Client: The target is the bacterial cell shape determination protein CcmA: MEVRVKKAKKGIQTFLGPDTTLEGKLAFEGTVRLDGHFTGTIESKDGLMIVGEKAVVRADILVHTATVHGEVSGNIRATHCIELHPPARVNGDLNAPVVVIDAGVVFHGNCTMKPDNEPAGKTINLAEWQN

My starting minibinder is: SRIRLEVWLKLPDGKKITITVDMEDDDDDTASVTVTVTIEDDGKTKESTKEFKMKKDKDKNLLDMAIEAAIIALDAVLNNN

Co-folded model of the target and the binder:
């Protein structure tokens, strides 16, 4: 006769017992809007991720474009643009060529507005100009 | 739109359960859904796959439907032990 740990069955994050871990991976194409709770990783090569006003996301996000109106804990990397709109609350790092943070957004973390692959060619050599 | 959602958990007895939902819009009214349940136990793997269609709901987007399918599949696995 086996002994089992019994827990209340509720959404993904509360479905499991104390020694159990739950992790999800979302991959998508096109446009996806998340209005609920998600924990894990989110990725899309060319996709638009919309985090709805009621969404609670604990995830690293790697997409083409992210538009956030809800809560995100984790890092957001976009190959094109990240937009944060109220009432968004974001805790983590942002990395994209363009980052827009509207008034009323709560953001805590680092924001880097350079692609990882961007050439370091914007530095002007002063010696060349003085000749 | 197309969604591939993969959810996994490791139980205290060492079993690993993986649920994969692959969902794609068919037309205005339906989405095609493939749910795969994989159970890894003591180096052995069992896999079960179901394919079905879900009617789109005005109150739920495609991702919410995929998450719901994954939760239903997981609950079925856990309650059959």
């Amino acid at each position: 006769m086996e002994v089992r740990v019994k827990k209340a069955k509720k959404g993904i994050q509360t479905f499991l017992g104390p020694d159990t871990t739950l992790e999800g991976k979302l991959a998508f194409e096109g446009t996806v809007r998340l209005d609920g709770h998600f924990t894990g990783t989110i990725e899309s090569k060319d996709g638009l991720m919309i985090v709805g006003e009621k969404a609670v996301v604990r995830a690293d996000i790697l997409v083409h474009t992210a538009t956030v109106h809800g809560e995100v804990s984790g890092n957001i990397r976009a190959t094109h643009c990240i937009e944060l709109h109220p009432p968004a609350r974001v805790n983590g790092d942002l990395n994209a060529p363009v980052v827009v943070i509207d008034a009323g957004v709560v953001f805590h973390g680092n924001c880097t507005m350079k692609p990882d692959n961007e050439p370091a060619g914007k530095t002007i050599n002063l010696a060349e100009w003085q000749n | 739109s197309r969604i591939r959602l993969e959810v996994w958990l490791k139980l205290p007895d060492g079993k690993k359960i993986t649920i994969t939902v692959d969902m794609e819009d068919d037309d205005d009214d339906t989405a095609s859904v493939t749910v795969t349940v994989t159970i890894e136990d003591d180096g052995k793997t069992k896999e079960s796959t179901k394919e079905f269609k879900m009617k789109k709901d005005k109150d739920k987007n495609l991702l919410d439907m995929a998450i719901e399918a994954a939760i239903i599949a997981l609950d079925a696995v856990l309650n059959n032990n």

How does it sit?

Consultant: All structures and binding outcomes here are predicted, not measured. The binder's first strand pairs with the target's edge, making backbone hydrogen bonds to target E23, K25, A27 and E29. Its helix lies against target I12, F15, L26, V32 and L34. We compare each design with the reference, the best so far.

Client: Binder L5 packs against target L26 and F38. Does L5A make it bind better?

Consultant: No, it is predicted to bind worse, with no reliable pose. Alanine probably leaves a gap between those hydrophobic side chains.

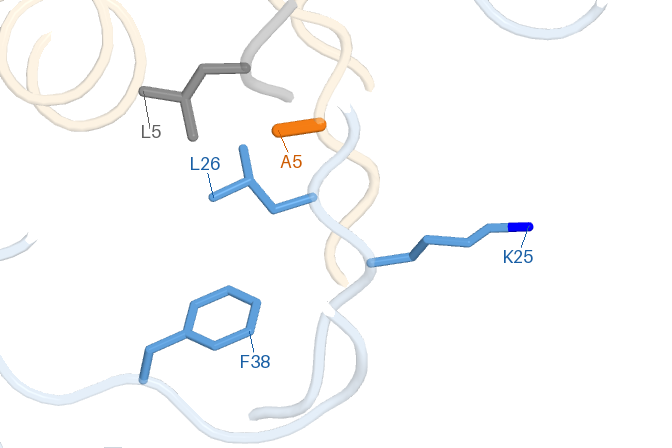
L5A near target K25, L26 and F38, with the old side chain gray, the new one orange and target residues blue. The close-ups each come from a single predicted structure, whose polar contacts are dashed; only those that persist from model to model count as bonds in the text.

Client: Binder E6 pairs with target K25 through the backbone, while I67 has no steady contact. Is E6T/I67H an improvement?

Consultant: No, predicted binding is neither better nor worse. Threonine keeps the backbone bond, and histidine only grazes target H37.

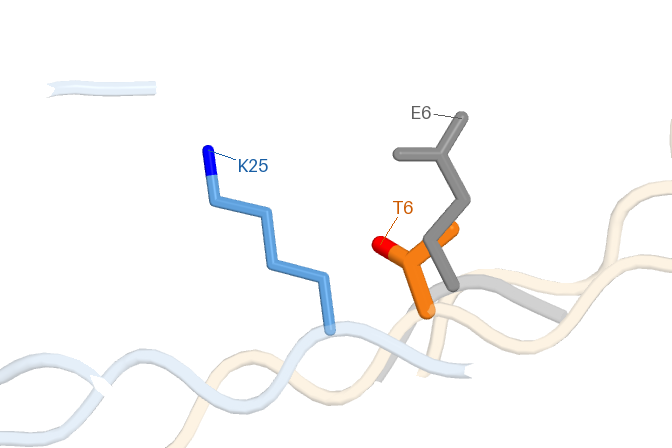
E6T beside target K25.

Client: Binder K50 has no lasting contact, and I71 rests on target I12. Does K50E/I71E help, or is it a liability?

Consultant: It improves predicted binding and becomes the reference. E50 brushes target M1, and E71 still rests on target I12. Added negative charge may suit the target's lysine-rich N-terminal region, though neither substitution can be credited alone.

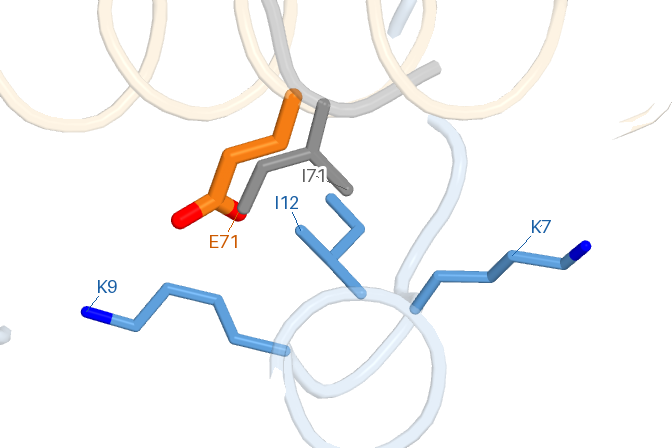
I71E near target K7, K9 and I12.

Client: How does E6V/F52Q affect recognition? Binder E6 pairs with target K25, and F52 grazes target V3.

Consultant: Predicted recognition is essentially the same. The pairing survives, while Q52 loses its contact and binder W8 leaves target K25, suggesting those contacts matter little.

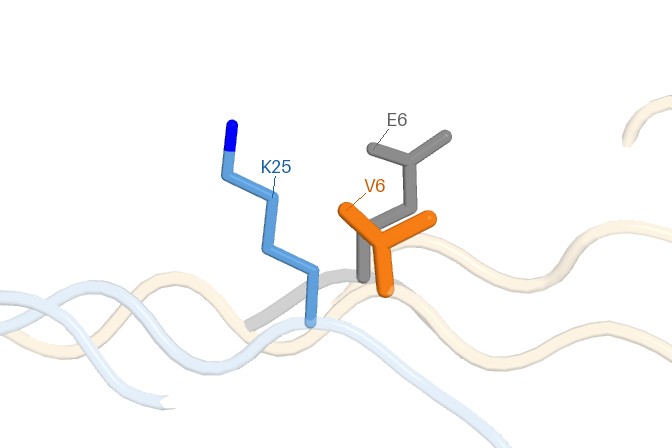
E6V beside target K25.

Client: Binder R4 pairs with target A27, and N61 touches target R33 and bonds to its backbone. Would R4L/N61L beat the reference?

Consultant: No, it is a predicted step backward. L4 still pairs, and L61 touches target R33 but cannot make asparagine's hydrogen bond. Either substitution could be responsible.

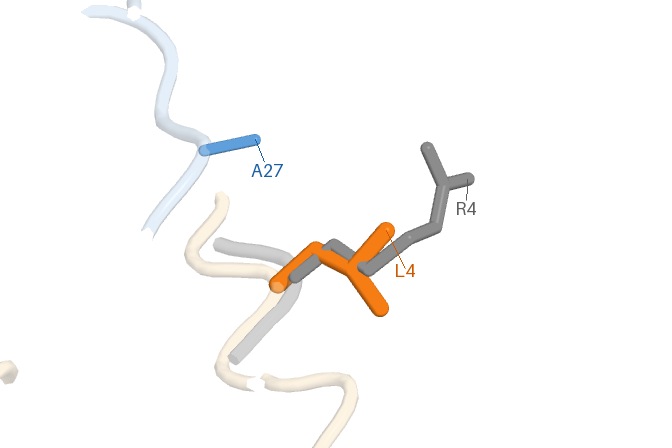
R4L beside target A27.

Client: Binder D64 sits near the like-charged target D35, E68 skims target V5 and K6, and L78 lies on target F15. Tell me if D64S/E68V/L78H compromises binding.

Consultant: Yes, in the prediction. The pose shifts, S64 and V68 have no steady contacts, and binder W8 leaves target G24 and K25. H78 still meets target F15, but may be too polar there.

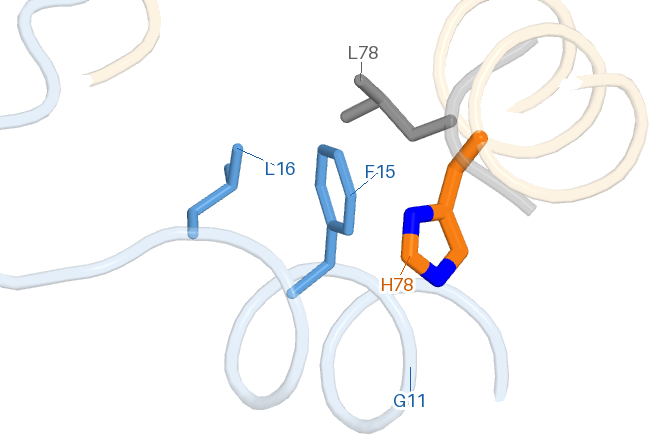
L78H near target G11, F15 and L16.

Client: Back to binder E6, paired with target K25: does E6D bind better?

Consultant: No, predicted binding drops. The backbone bond remains, so contacts don't explain it. Aspartate may favor a strand less than glutamate, threonine or valine do.

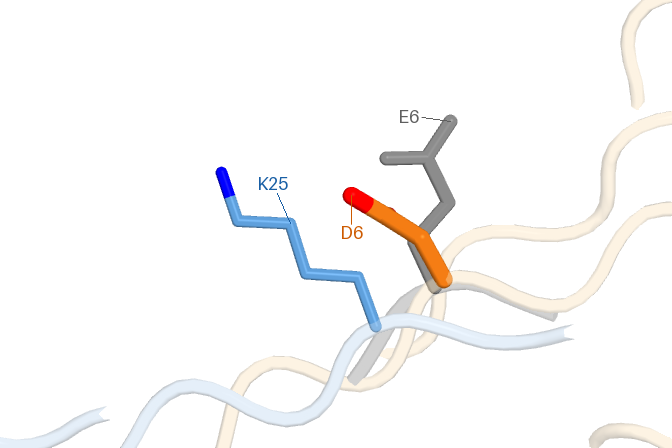
E6D beside target K25.

Client: Binder V7 lightly touches target L22, E23 and G24, E50 brushes target M1, and D64 neighbors target D35. Is V7N/E50M/D64Y an improvement?

Consultant: No, a large predicted regression, without a dependable pose. Asparagine might unsettle the pairing strand, or tyrosine crowd the interface, but I can't separate the three.

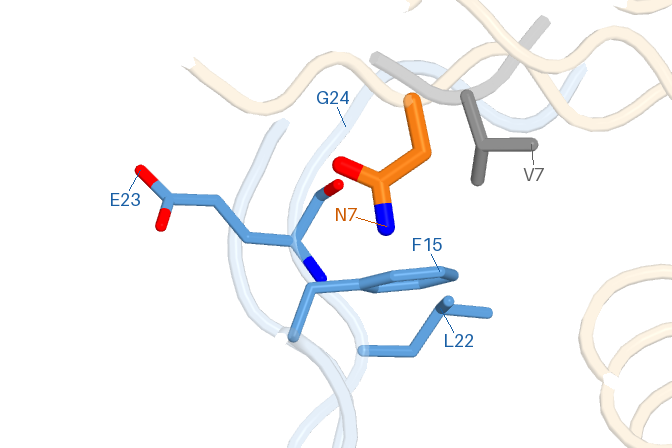
V7N near target F15, L22, E23 and G24.

Client: Is E50M alone, replacing the glutamate by target M1, a help or a liability?

Consultant: A predicted liability. M50 has no steady contact, although binder N79 now meets target F15. Losing so light a touch explains little; the negative charge may be what counts.

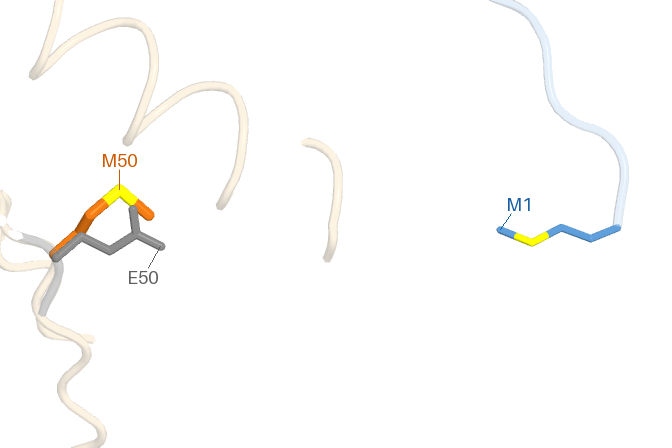
E50M near target M1.

Client: Binder N61 bonds to target R33, L63 packs against target L26, V32 and L34, and I72 meets target V5. What does N61D/L63M/I72W do to recognition?

Consultant: Predicted recognition suffers, and the pose is uncertain. Tryptophan may be too bulky, or aspartate unwelcome near target D35.

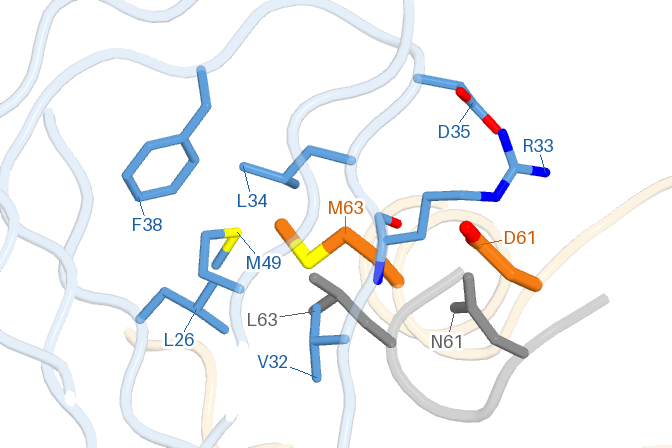
L63M and N61D near target L26, V32, R33, L34, D35, F38 and M49.

Client: Binder V7 skims target L22 to G24, M54 has no steady contact, and N61 bonds to target R33. Would V7W/M54I/N61Y beat the reference?

Consultant: No, a predicted step backward, again with no trustworthy pose. Two large aromatic rings may be more than this interface can accommodate.

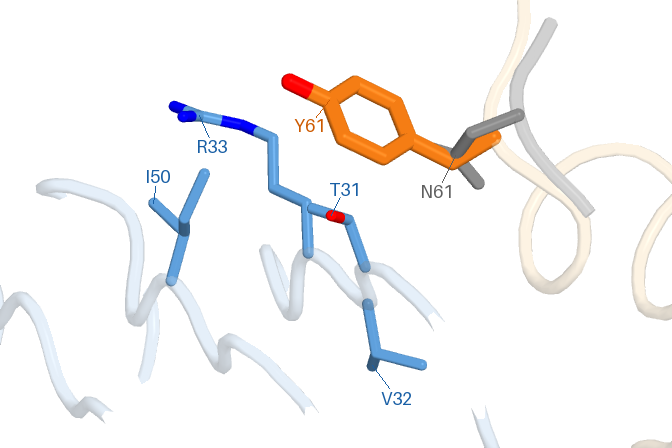
N61Y near target T31, V32, R33 and I50.

Client: Binder L11 just reaches target T20. Does L11V compromise binding?

Consultant: Yes, predicted binding is weaker. Valine makes the same faint contact, so the interface offers no clear explanation.

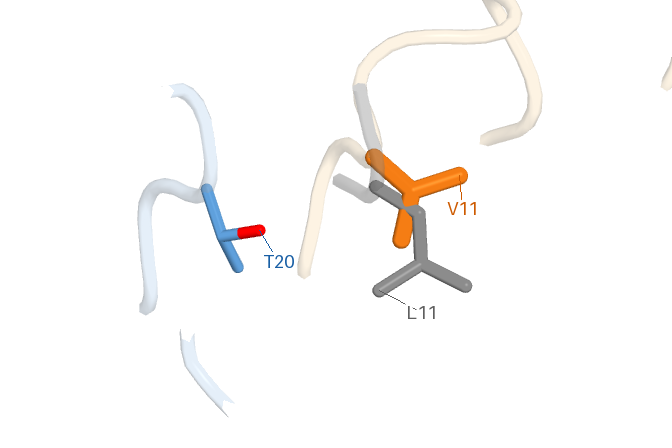
L11V beside target T20.

Client: Binder E6 pairs with target K25, L9 contacts target L16, T20 and L22, and L63 contacts target L26, V32 and L34. Does E6V/L9V/L63I bind better?

Consultant: No, predicted binding stays about the same. V6 still pairs, V9 touches target T20 and T21, and I63 adds target M49. Binder D64 gains backbone bonds to target D35 and G36, while N61 loses its bond to target R33. Gains and losses may cancel.

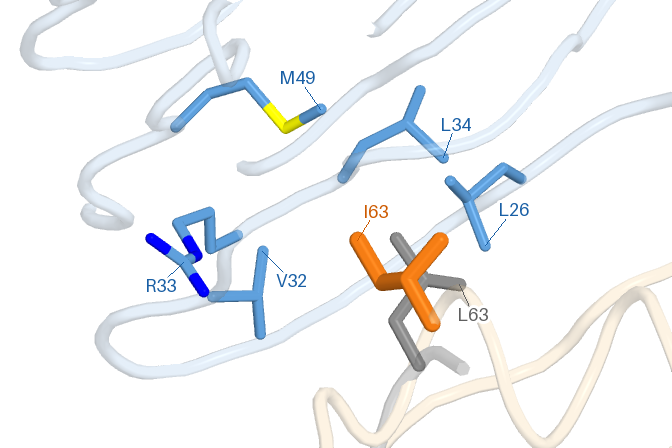
L63I near target L26, V32, R33, L34 and M49.

Client: Binder K10 pairs with target T21, M54 has no lasting contact, and D75 touches target I12. Is K10R/M54A/D75E an improvement?

Consultant: No, it is predicted to be neither better nor worse. E75 forms a salt bridge with target K9, perhaps offset by R10 losing the pairing. A54 stays out of contact.

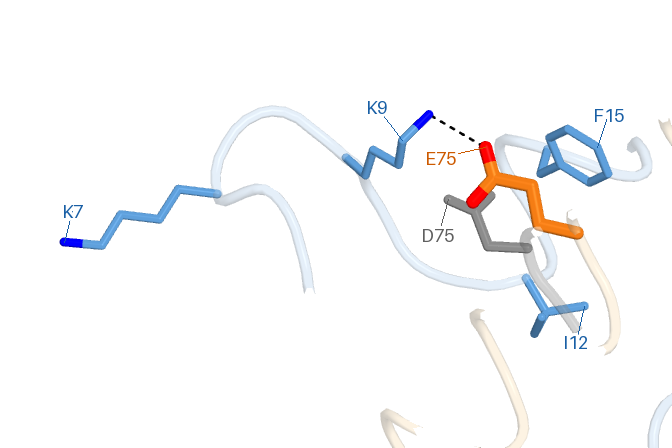
D75E near target K7, K9, I12 and F15.

Client: Binder R2 pairs with target E29, and L78 lies on target F15. Does R2Q/L78Q help or hurt?

Consultant: It hurts predicted binding, although both contacts persist. Glutamine removes a positive charge near target E29 and puts a polar group against target F15; either could cost something.

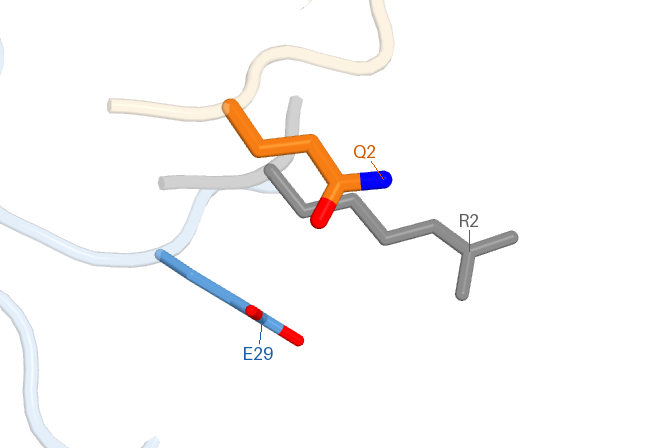
R2Q beside target E29.

Client: Binder W8 hydrogen-bonds to target E23, including backbone to backbone, and covers target E23 to K25. How does W8P affect recognition?

Consultant: Predicted recognition improves greatly, making this the reference. Proline has no backbone NH and only grazes target E23. The pose shifts: binder D64 settles against target L34 and D35, bonding to the latter's backbone, while N61 loses its bond to target R33 and L63 leaves target V32. The gain may come from this reseating rather than proline's own contacts.

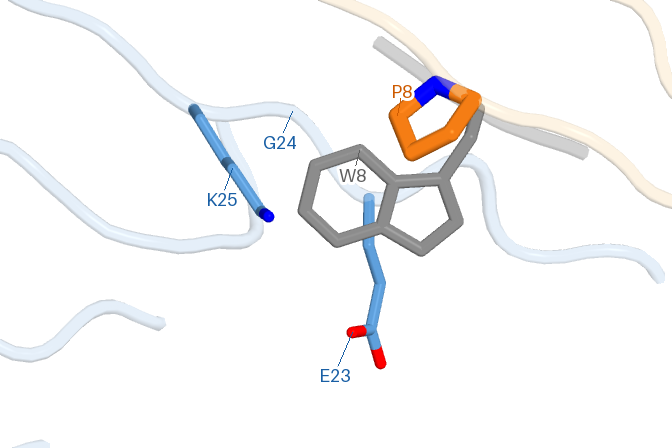
W8P near target E23, G24 and K25.

Client: Binder R2 pairs with target E29, I17 has no steady contact, and I72 packs against target R4 and V5. Would R2K/I17V/I72V beat the new reference?

Consultant: No, it is a large predicted step backward. K2 keeps the pairing and V17 stays out of contact, but V72 loses its partners. Binder L9 leaves target L16, L78 leaves target I12, and E71 trades target K9 for I12. Valine may be too short at 72, though it isn't tested alone.

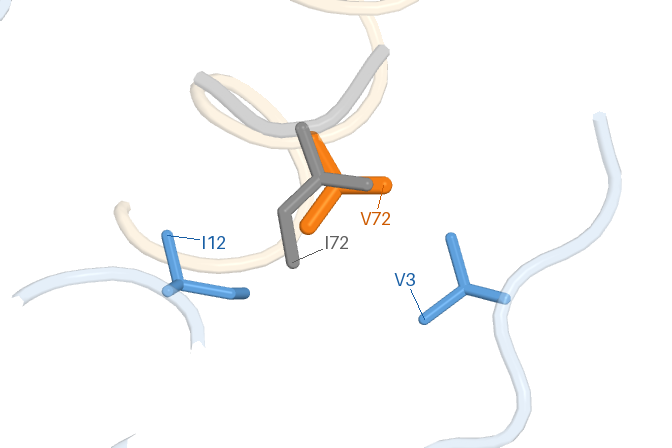
I72V near target V3 and I12, with the old binder laid onto the new pose.

Client: Binder E6 pairs with target K25, D75 touches target A8, and V77 has no steady contact. Tell me if E6Q/D75E/V77A compromises binding.

Consultant: It doesn't; it strengthens predicted binding and becomes the reference. Q6 keeps the pairing, A77 stays out of contact, and the longer E75 reaches target A8, G11 and I12. That reach may help, but an earlier design containing D75E comes out level, so the credit is uncertain.

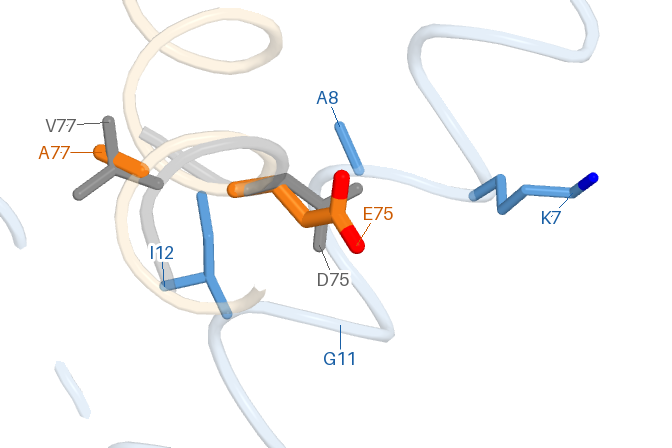
D75E and V77A near target K7, A8, G11 and I12.

Client: Which design is best overall?

Consultant: That last one, with a confident modelled interface and far better predicted binding than the start. It carries E6Q/W8P/K50E/I71E/D75E/V77A: SRIRLQVPLKLPDGKKITITVDMEDDDDDTASVTVTVTIEDDGKTKESTEEFKMKKDKDKNLLDMAIEAAEIALEAALNNN

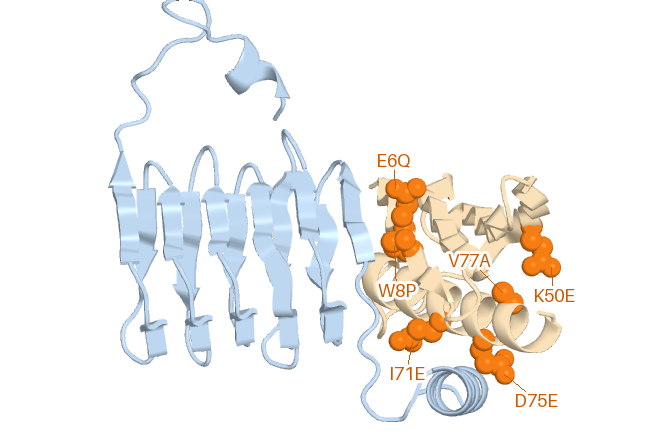
The final complex, with the target pale blue, the binder pale orange and side chains that differ from the start as orange spheres.

Client: So what does this target want from a binder?

Consultant: The predictions favor a strand whose positions 2, 4 and 6 pair with target E29, A27 and K25, with leucine at 5 against target L26 and F38. Position 6 accepts several side chains, and proline beats tryptophan at 8.

On the binder's helix, they favor hydrophobic side chains at 63 against target L26 and L34, at 72 against target V5, and at 78 against target I12, F15 and L16. Binder N61 and D64 supply hydrogen bonds around target D35, and glutamates at 50, 71 and 75 appear to suit the target's basic N-terminal region.

They disfavor alanine at binder position 5, aspartate at 6, valine at 11 and methionine at 50. Be wary too of polar residues at 78 and of replacing V7, N61 or I72, though that evidence comes only from combined substitutions.